Changing a minibinder against a fungal nitroreductase domain protein

The target is the nitroreductase domain-containing protein from Fibularhizoctonia psychrophila.

Target sequence: MQSARVVLLTGAASQNLWAAVRTEFLATLGDNASAVEMHSAKFDGYAAGFGTVLFFEDQATLDKMAAAFPGVPDGFAAFSQNSTGMLQFAVWTALKAEGLGASLQHHGMAPSVAAAITQQLGISADWKNTAIMPFGVPTAEPGEKTFLPIEERVLDFE

Starting binder sequence: SLTYRFFEAPNPIGDTVVVRLITDDGDYDEEIEKAVLAILLNVSRAEVDRLLGMSDSELEEYFRRRRS

A model of the two together, with the target as the first chain:
């Protein structure tokens, strides 16, 4: 039983998604002007990318599995979370291998944002959003990771 | 304009994934979109070209055969 659902958005569809997510997520911040300003800049970046991959788990499929195997009532929720995490990592890694910048966002954890996503996309509310992955050509190269020189990580006895 | 497609395909970890493609004609980069689609559908880029040329009923049949 496959519960994973994925939506790929590009161009204006991606920009429209981020506008909807932005509106609902910023509303959750109330009158916190500093948080609104900080998150507003992030949403500008997500909307400017080439596209967005959204990950969902289909609750209707998980409910069917749980009904078929009543001895493991909470097991499928755990399997679902592990499976979506592995899929998200695999897709993120493959995008990076193609030279694309990508990040994982979890605005869909807020119920009002989750509702806005499914309404915007015209999909079932049973599709529970597990992550939103904006991607595109990086505007600047990610910095190389810097590691301490080997001399600083290994003691020399002179 | 927006294009809607459904695909059921093996994902990169071996499970079938339902993919819905939504795109428009604006600043569309066909090669980047194909690369991402190949990743999501776990197929070659050449196969993406075939799939994009199929009708919805042909796609349903194609992925139905691959699920078994």
């Amino acid at each position: 039983m496959q519960s994973a659902r994925v939506v790929l958005l590009t161009g204006a569809a991606s920009q429209n998604l981020w506008a909807a997510v932005r509106t609902e997520f910023l509303a959750t911040l109330g009158d916190n002007a500093s948080a609104v300003e900080m998150h507003s800049a992030k949403f500008d970046g997500y909307a400017a990318g080439f596209g967005t991959v959204l990950f969902f788990e289909d609750q209707a499929t998980l409910d069917k599995m749980a009904a078929a195997f009543p001895g493991v009532p909470d097991g499928f929720a755990a399997f679902s979370q592990n499976s979506t995490g592995m899929l998200q990592f695999a897709v993120w890694t493959a995008l990076k291998a193609e030279g694309l910048g990508a990040s994982l966002q979890h605005h869909g954890m807020a119920p009002s944002v989750a509702a806005a996503i499914t309404q915007q996309l015209g999909i079932s509310a049973d599709w529970k959003n597990t992550a939103i992955m904006p991607f595109g050509v990086p505007t600047a190269e990610p910095g190389e990771k810097t590691f301490l020189p080997i001399e600083e990580r290994v003691l020399d006895f002179e | 304009s927006l294009t809607y497609r459904f695909f059921e395909a093996p994902n990169p970890i071996g499970d079938t994934v339902v993919v819905r493609l939504i795109t428009d004609d604006g600043d569309y980069d066909e090669e980047i979109e194909k690369a991402v689609l190949a990743i999501l559908l776990n197929v070659s880029r050449a196969e993406v070209d075939r799939l994009l040329g199929m009708s919805d009923s042909e796609l349903e049949e194609y992925f139905r055969r691959r699920r078994s």

All structures and binding effects described here were computed by a model, not measured.

The first round made three changes to the binder: T to P at position 16, R to I at 20 and I to L at 32. Loop residue T16 had touched target Q2, and helical I32 target F50 and L100. R20, in the second strand, had paired with target V6 and L8, hydrogen-bonded to the backbone of L121 and G122, and touched I123. Predicted affinity increased, and this design became the parent sequence. P16 made a backbone hydrogen bond to target Q2, I20 kept the strand pairing and met target W127, and L32 lay against target F50 and F135. Hydrophobic side chains plausibly suit these aromatic neighbours, though no change can be credited alone.

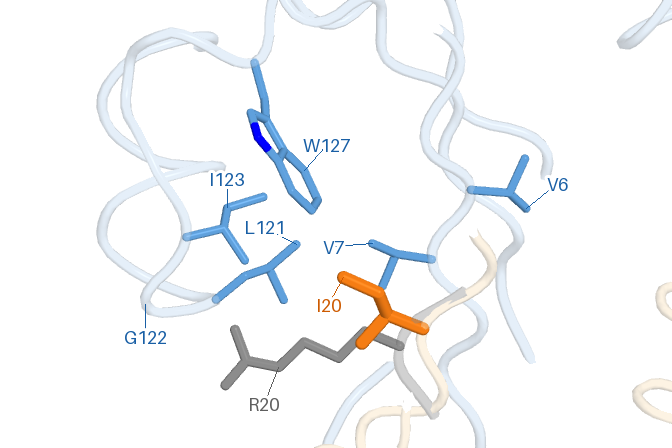
R to I at position 20 near target V6, V7, L121, G122, I123 and W127, with the old side chain gray, the new one orange and the target's residues blue. The close-ups each come from a single predicted structure, whose polar contacts are dashed; only those that persist from model to model count as bonds in the text.

Round two changed D to E at position 24, a second-strand residue resting against target A12 and A13. The result was a better predicted binder and was carried forward. E24 kept both contacts and added a hydrogen bond to target N16. Its extra methylene may let the carboxylate meet that amide more comfortably.

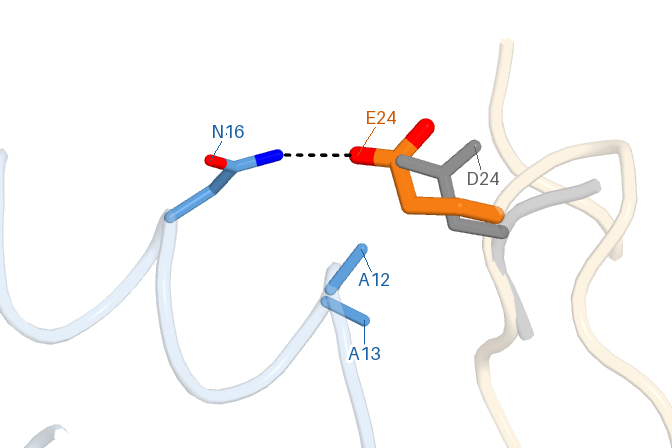
D to E at position 24, beside target A12, A13 and N16.

Round three combined Y to R at position 4, V to T at 18 and R to K at 45. First-strand Y4 had hydrogen-bonded to the backbone of target L121. V18 had paired with target A4 and V6 and touched Q2 and R5, while R45 had no persistent contact. The variant scored below the parent sequence. R4 kept its bond, but T18 retained only target R5 and V6, and binder E24 lost its bond to target N16. The responsible change could not be identified from this round.

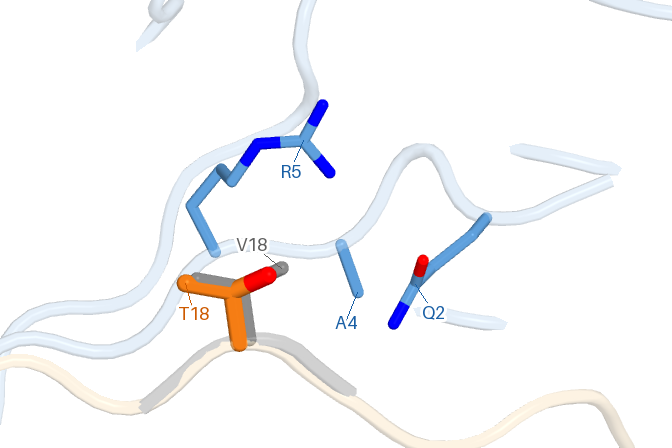
V to T at position 18, beside target Q2, A4 and R5.

Next came P to D at position 16, I to G at 22 and R to L at 45. P16 had bonded to target Q2, R45 had been free, and I22 had paired with target L8 while nestling among V7, L9 and L121. Predicted affinity decreased sharply. D16 still bonded to target Q2, but G22 kept only the backbone pairing. Glycine is the likeliest cause, since it leaves a hydrophobic patch uncovered and favors strands poorly.

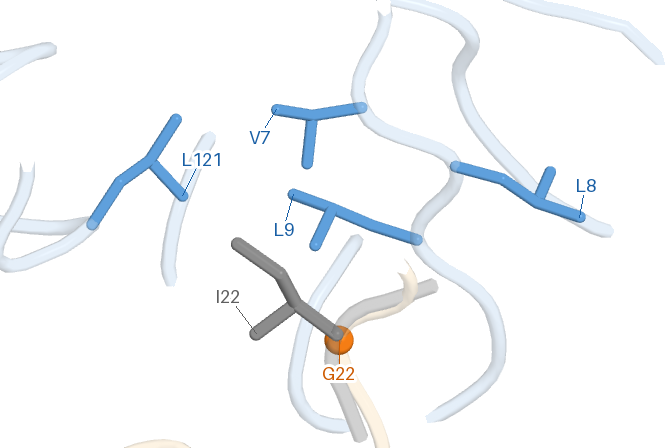
I to G at position 22, among target V7, L8, L9 and L121.

Round five changed D to E at position 27, a loop residue that grazed target G11 and A12. Predicted binding was essentially unchanged, and the parent sequence stayed. E27 grazed the same pair, suggesting that extra length offered little here.

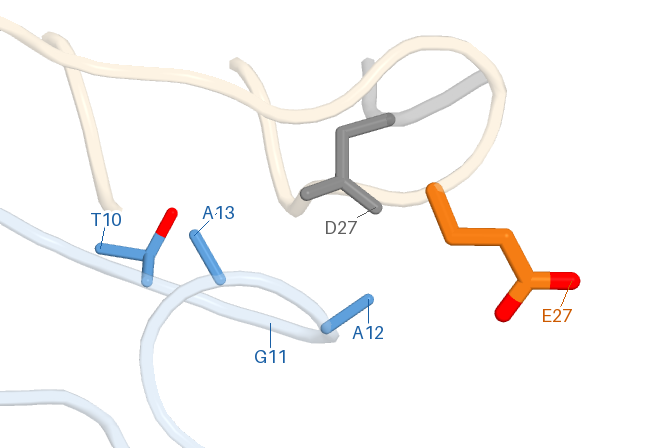
D to E at position 27, near target T10, G11, A12 and A13.

Round six brought V to T at position 18, E to Q at 33 and R to K at 45. V18 had contacted target Q2, A4, R5 and V6, E33 in the first helix had touched target T10, and R45 had no regular partner. The combination was predicted to improve binding and became the parent sequence. T18 again kept target R5 and V6, K45 stayed free, and Q33 added a hydrogen bond to target T10. An amide can both donate and accept hydrogen bonds, which may suit threonine, but this change was not isolated. The other two had also appeared in round three, casting suspicion on R4 there.

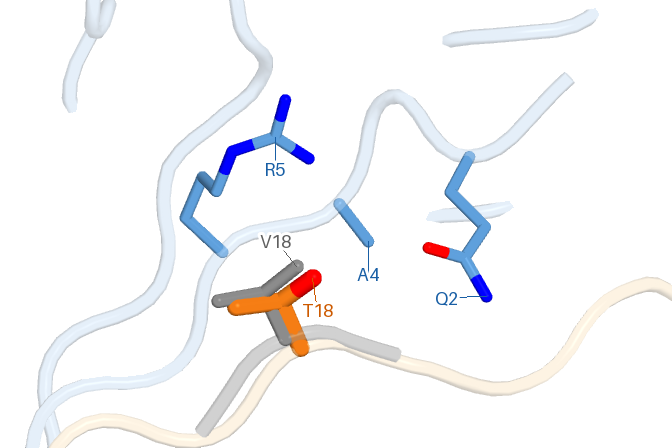
V to T at position 18, with target Q2, A4 and R5.

Round seven changed E to P at position 24, where glutamate had touched target A12 and A13 and bonded to N16. This was a far poorer predicted binder. P24 touched only target A13, and binder D27 lost a backbone hydrogen bond to target A12. Proline has no polar side chain, and its rigid ring probably also disturbed the adjoining loop.

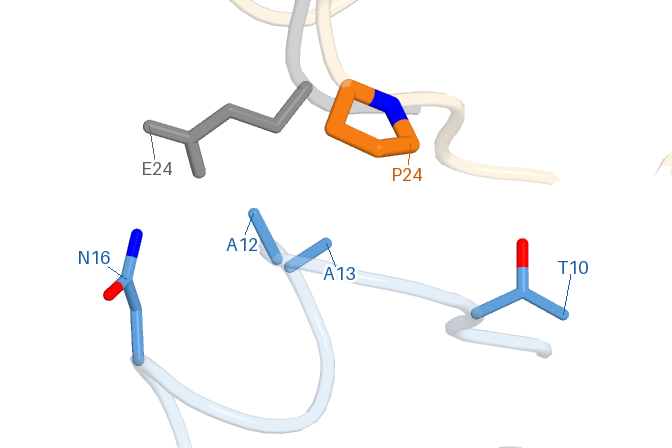
E to P at position 24, near target T10, A12, A13 and N16.

Round eight changed N to S at position 11, a loop site with no lasting target contact. The design scored level with the parent sequence and was not kept. Serine found no partner either, which probably explains the indifference.

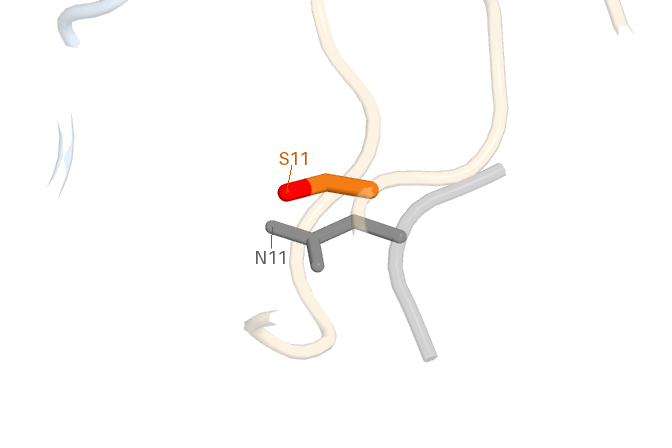
N to S at position 11, with no target residue close enough to draw.

Round nine tried Y to R at position 4, E to R at 30 and S to T at 44. Only Y4 had a consistent contact, its bond to target L121. Predicted affinity decreased. R4 preserved that bond and the other two remained free. Elsewhere, binder D27 lost its bond to target A12 while some helix contacts were gained, leaving no clear cause.

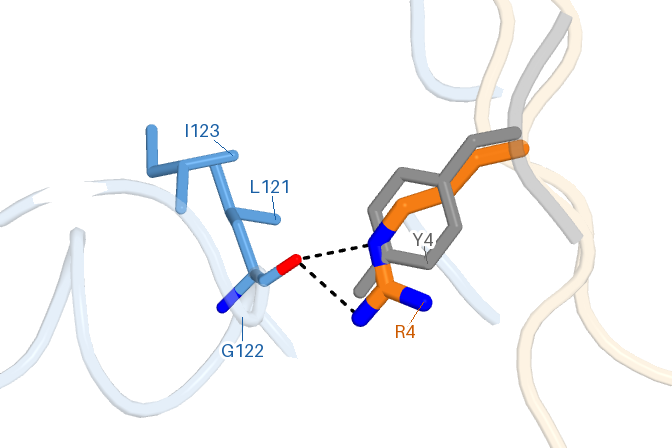
Y to R at position 4, beside target L121, G122 and I123.

Round ten made the change from Y to R at position 4 alone, replacing the tyrosine bonded to the backbone of target L121. It was predicted to impair binding. R4 kept the bond and even touched target G122, so the contacts do not explain the loss. Perhaps the rigid ring holds its position more easily than a flexible, charged chain. This change may well have contributed in rounds three and nine.

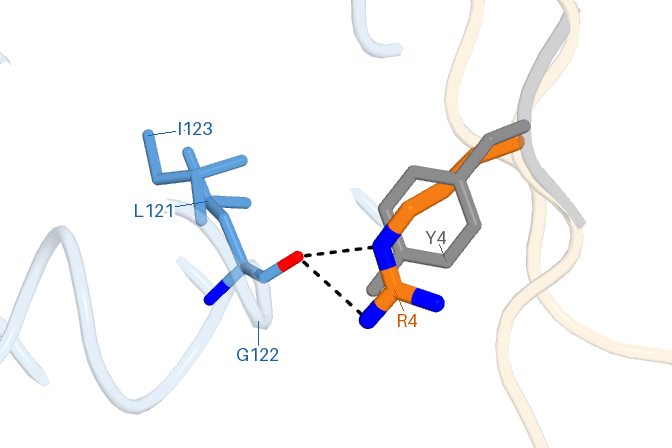
Y to R at position 4, with target L121, G122 and I123.

Round eleven joined Y to R at position 4 with P to L at 12 and G to K at 53. Y4 had bonded to target L121, whereas P12 and G53 had no stable contacts. The design scored below the parent sequence. R4 held the bond, L12 brushed target L87 and K53 stayed free. Arginine alone could account for the direction of this result.

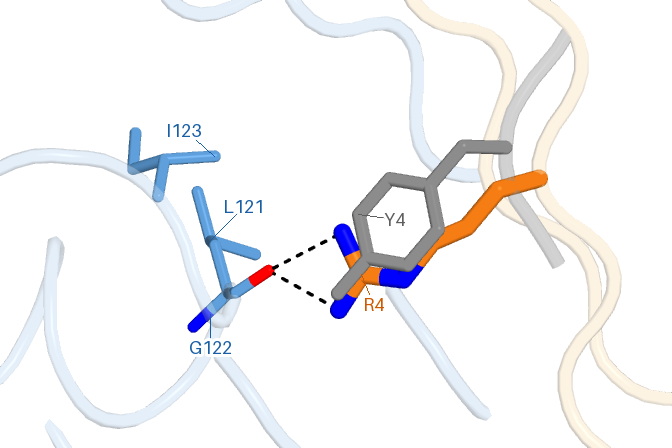
Y to R at position 4, near target L121, G122 and I123.

Round twelve changed P to L at position 12, D to E at 15 and E to P at 24. P12 had been free, D15 had bonded to the backbone of target M1, and E24 had contacted target A12, A13 and N16. Predicted affinity fell steeply. L12 reached target A90 and V91, and E15 switched to target S83. P24 lacked the bond to target N16, and binder D27 again lost its bond to target A12. As round seven suggests, proline was probably enough to cause the drop.

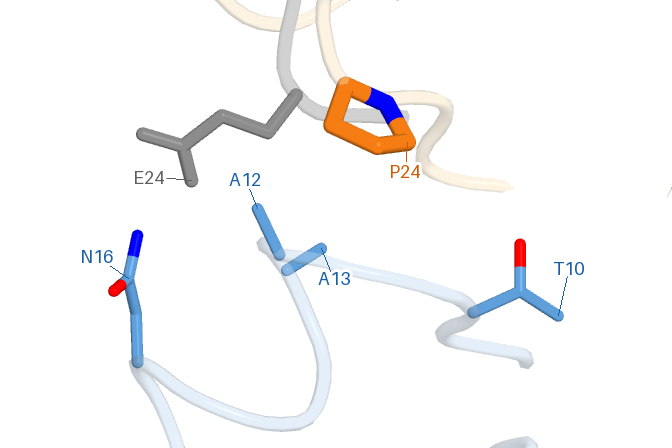
E to P at position 24, with target T10, A12, A13 and N16.

Round thirteen introduced I to E at position 13, Y to R at 28 and V to N at 36. I13 had touched target M86, Y28 had skimmed target T10 and G11, and helical V36 had leaned on target L8 and F135. The variant scored far below the parent sequence. It could not be placed reliably on the target, so its contacts are unknown. Putting polar groups against hydrophobic surfaces at 13 and 36 is a plausible cause.

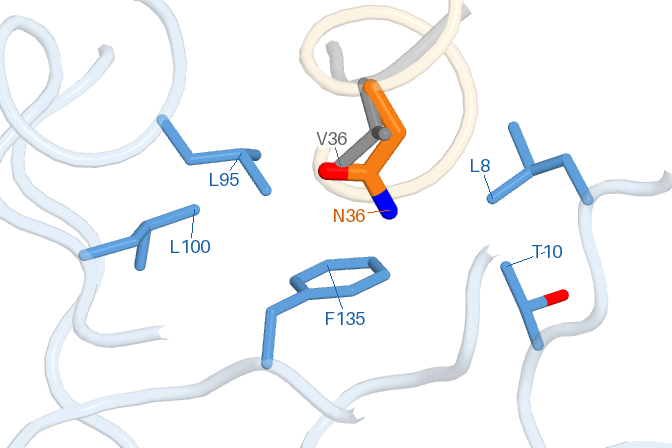
V to N at position 36, among target L8, T10, L95, L100 and F135.

Round fourteen changed Q to N at position 33, where glutamine had touched and bonded to target T10. Predicted affinity held about steady, and the parent sequence was retained. N33 kept the hydrogen bond, suggesting that either amide can serve.

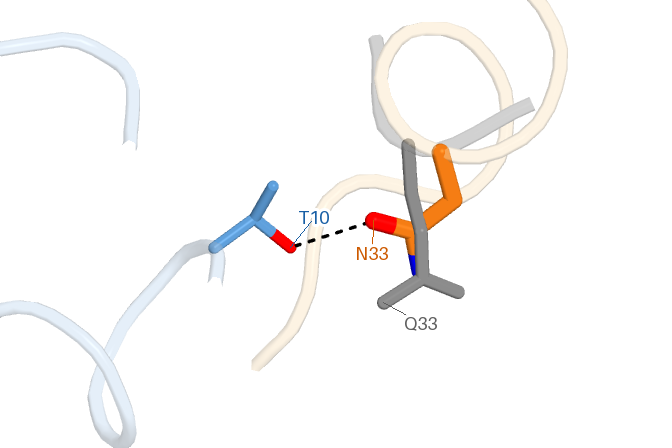
Q to N at position 33, beside target T10.

Round fifteen made E to N at position 8, I to V at 13 and E to D at 24. E8 had lightly touched target Q2, I13 had met target M86, and E24 had engaged target A12, A13 and N16. A poorer predicted binder resulted. N8 was free, V13 touched target M86 and L87, and D24 kept all three partners, including the hydrogen bond. These contacts do not explain the decline, although it agrees with round two's preference for glutamate.

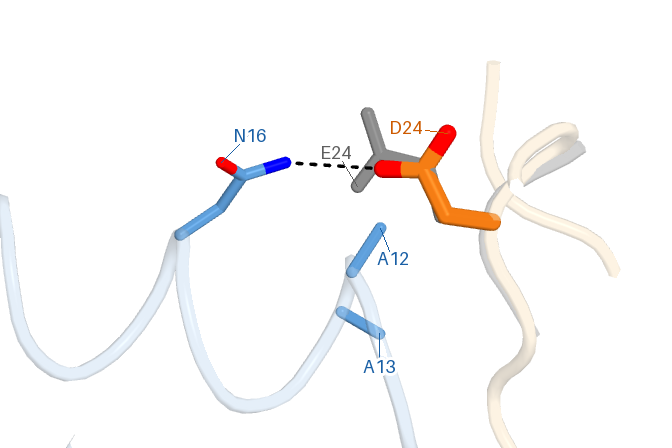
E to D at position 24, beside target A12, A13 and N16.

Round sixteen changed L to I at position 2, V to I at 19 and E to R at 24. L2 had rested on target L121, V19 had grazed target V6, and E24 had contacted target A12, A13 and N16. Together they were predicted to impair binding severely. I19 gained firmer contact with target V6, but I2 lost its partner and R24 only skimmed target A13 and N16. Arginine may fit poorly there, though the loss at position 2 could also matter.

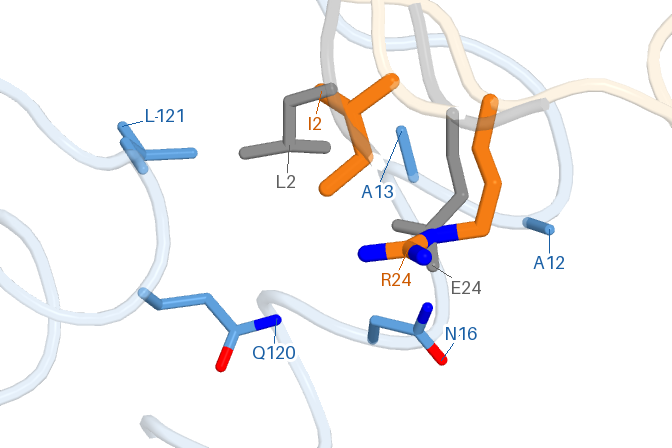
E to R at position 24 and L to I at 2, with target A12, A13, N16, Q120 and L121.

Round seventeen combined D to Y at position 15, I to L at 22 and E to L at 24. D15 had bonded to target M1, I22 had contacted target V7, L8, L9 and L121, and E24 target A12, A13 and N16. Predicted affinity decreased greatly. No dependable bound arrangement emerged, so any explanation is tentative. Both acidic hydrogen-bonding groups were gone, and leucine may suit the strand less well than β-branched isoleucine.

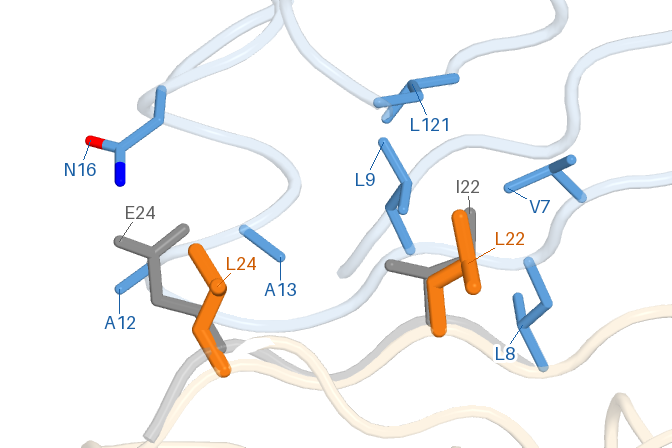
I to L at position 22 and E to L at 24, with target V7, L8, L9, A12, A13, N16 and L121.

Round eighteen changed P to S at position 16, whose backbone had bonded to target Q2. The design scored about the same as the parent sequence and was set aside. S16 also bonded to target Q2, so the proline ring appears dispensable.

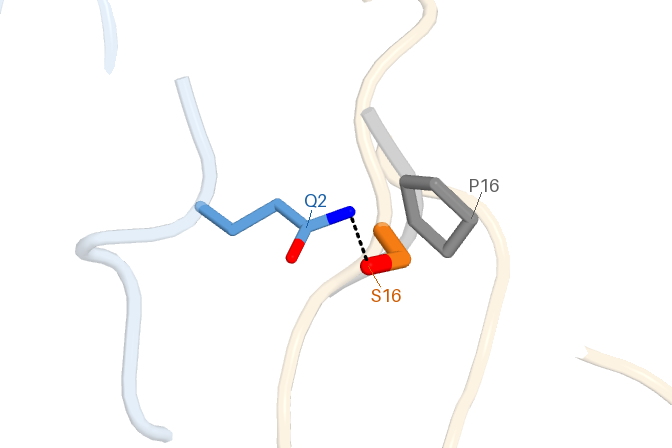
P to S at position 16, beside target Q2.

Round nineteen tried E to Q at position 8, T to S at 18 and E to L at 24. E8 had brushed target Q2, T18 had touched target R5 and paired with V6, and E24 had contacted target A12, A13 and N16. This was a poorer predicted binder. Q8 was free, S18 kept only the backbone pairing, and L24 touched both alanines but could not bond to target N16. Any of these losses may have contributed.

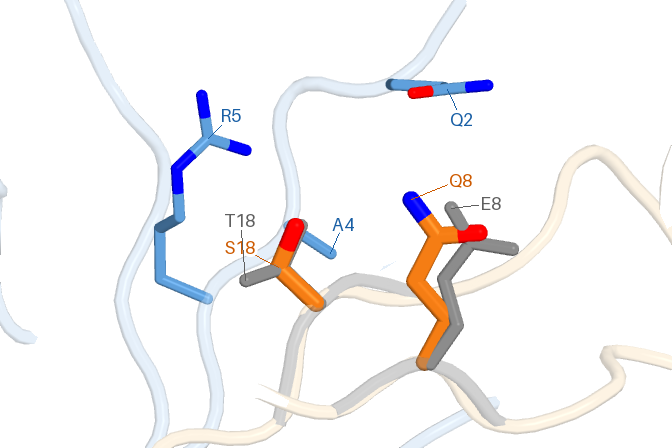
T to S at position 18 and E to Q at 8, with target Q2, A4 and R5.

The best design came from round six and was a far better predicted binder than the start, with a confidently modelled interface. It carried P16, T18, I20, E24, L32, Q33 and K45.

Final binder sequence: SLTYRFFEAPNPIGDPVTVILITEDGDYDEELQKAVLAILLNVSKAEVDRLLGMSDSELEEYFRRRRS

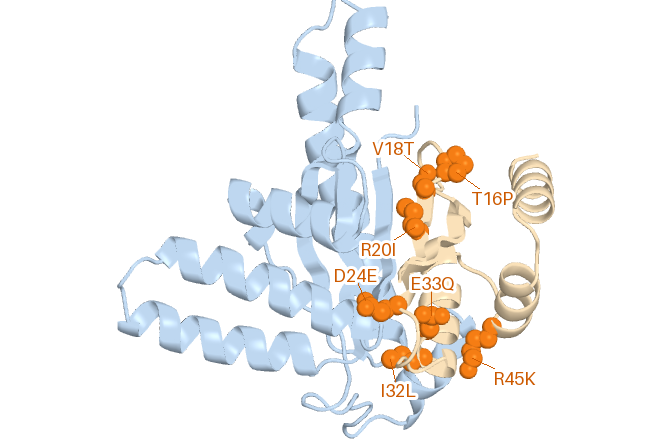
The final complex, with the target pale blue, the binder pale orange and side chains that differ from the start as orange spheres.

The predictions favor a binder whose second strand pairs with target V6 and L8 through positions 18, 20 and 22. Isoleucines at 20 and 22 cover target V7, L9, L121 and W127. The first helix supplies hydrophobic side chains at 32, 36, 37, 39 and 40 for target L8, F50, V91, L95 and F135, while I13 meets target M86. The support for these positions comes from modelled contacts and combined changes.

Single changes give firmer guidance: the predictions favor glutamate at binder position 24, facing target N16, and tyrosine over arginine at 4, beside target L121. Either amide suits 33, opposite target T10, and positions 11, 16 and 27 tolerated the single changes tried. The predictions argue most clearly against proline at 24 and arginine at 4, and more tentatively against other replacements at 24, glycine or leucine at 22, and polar residues at 13 and 36.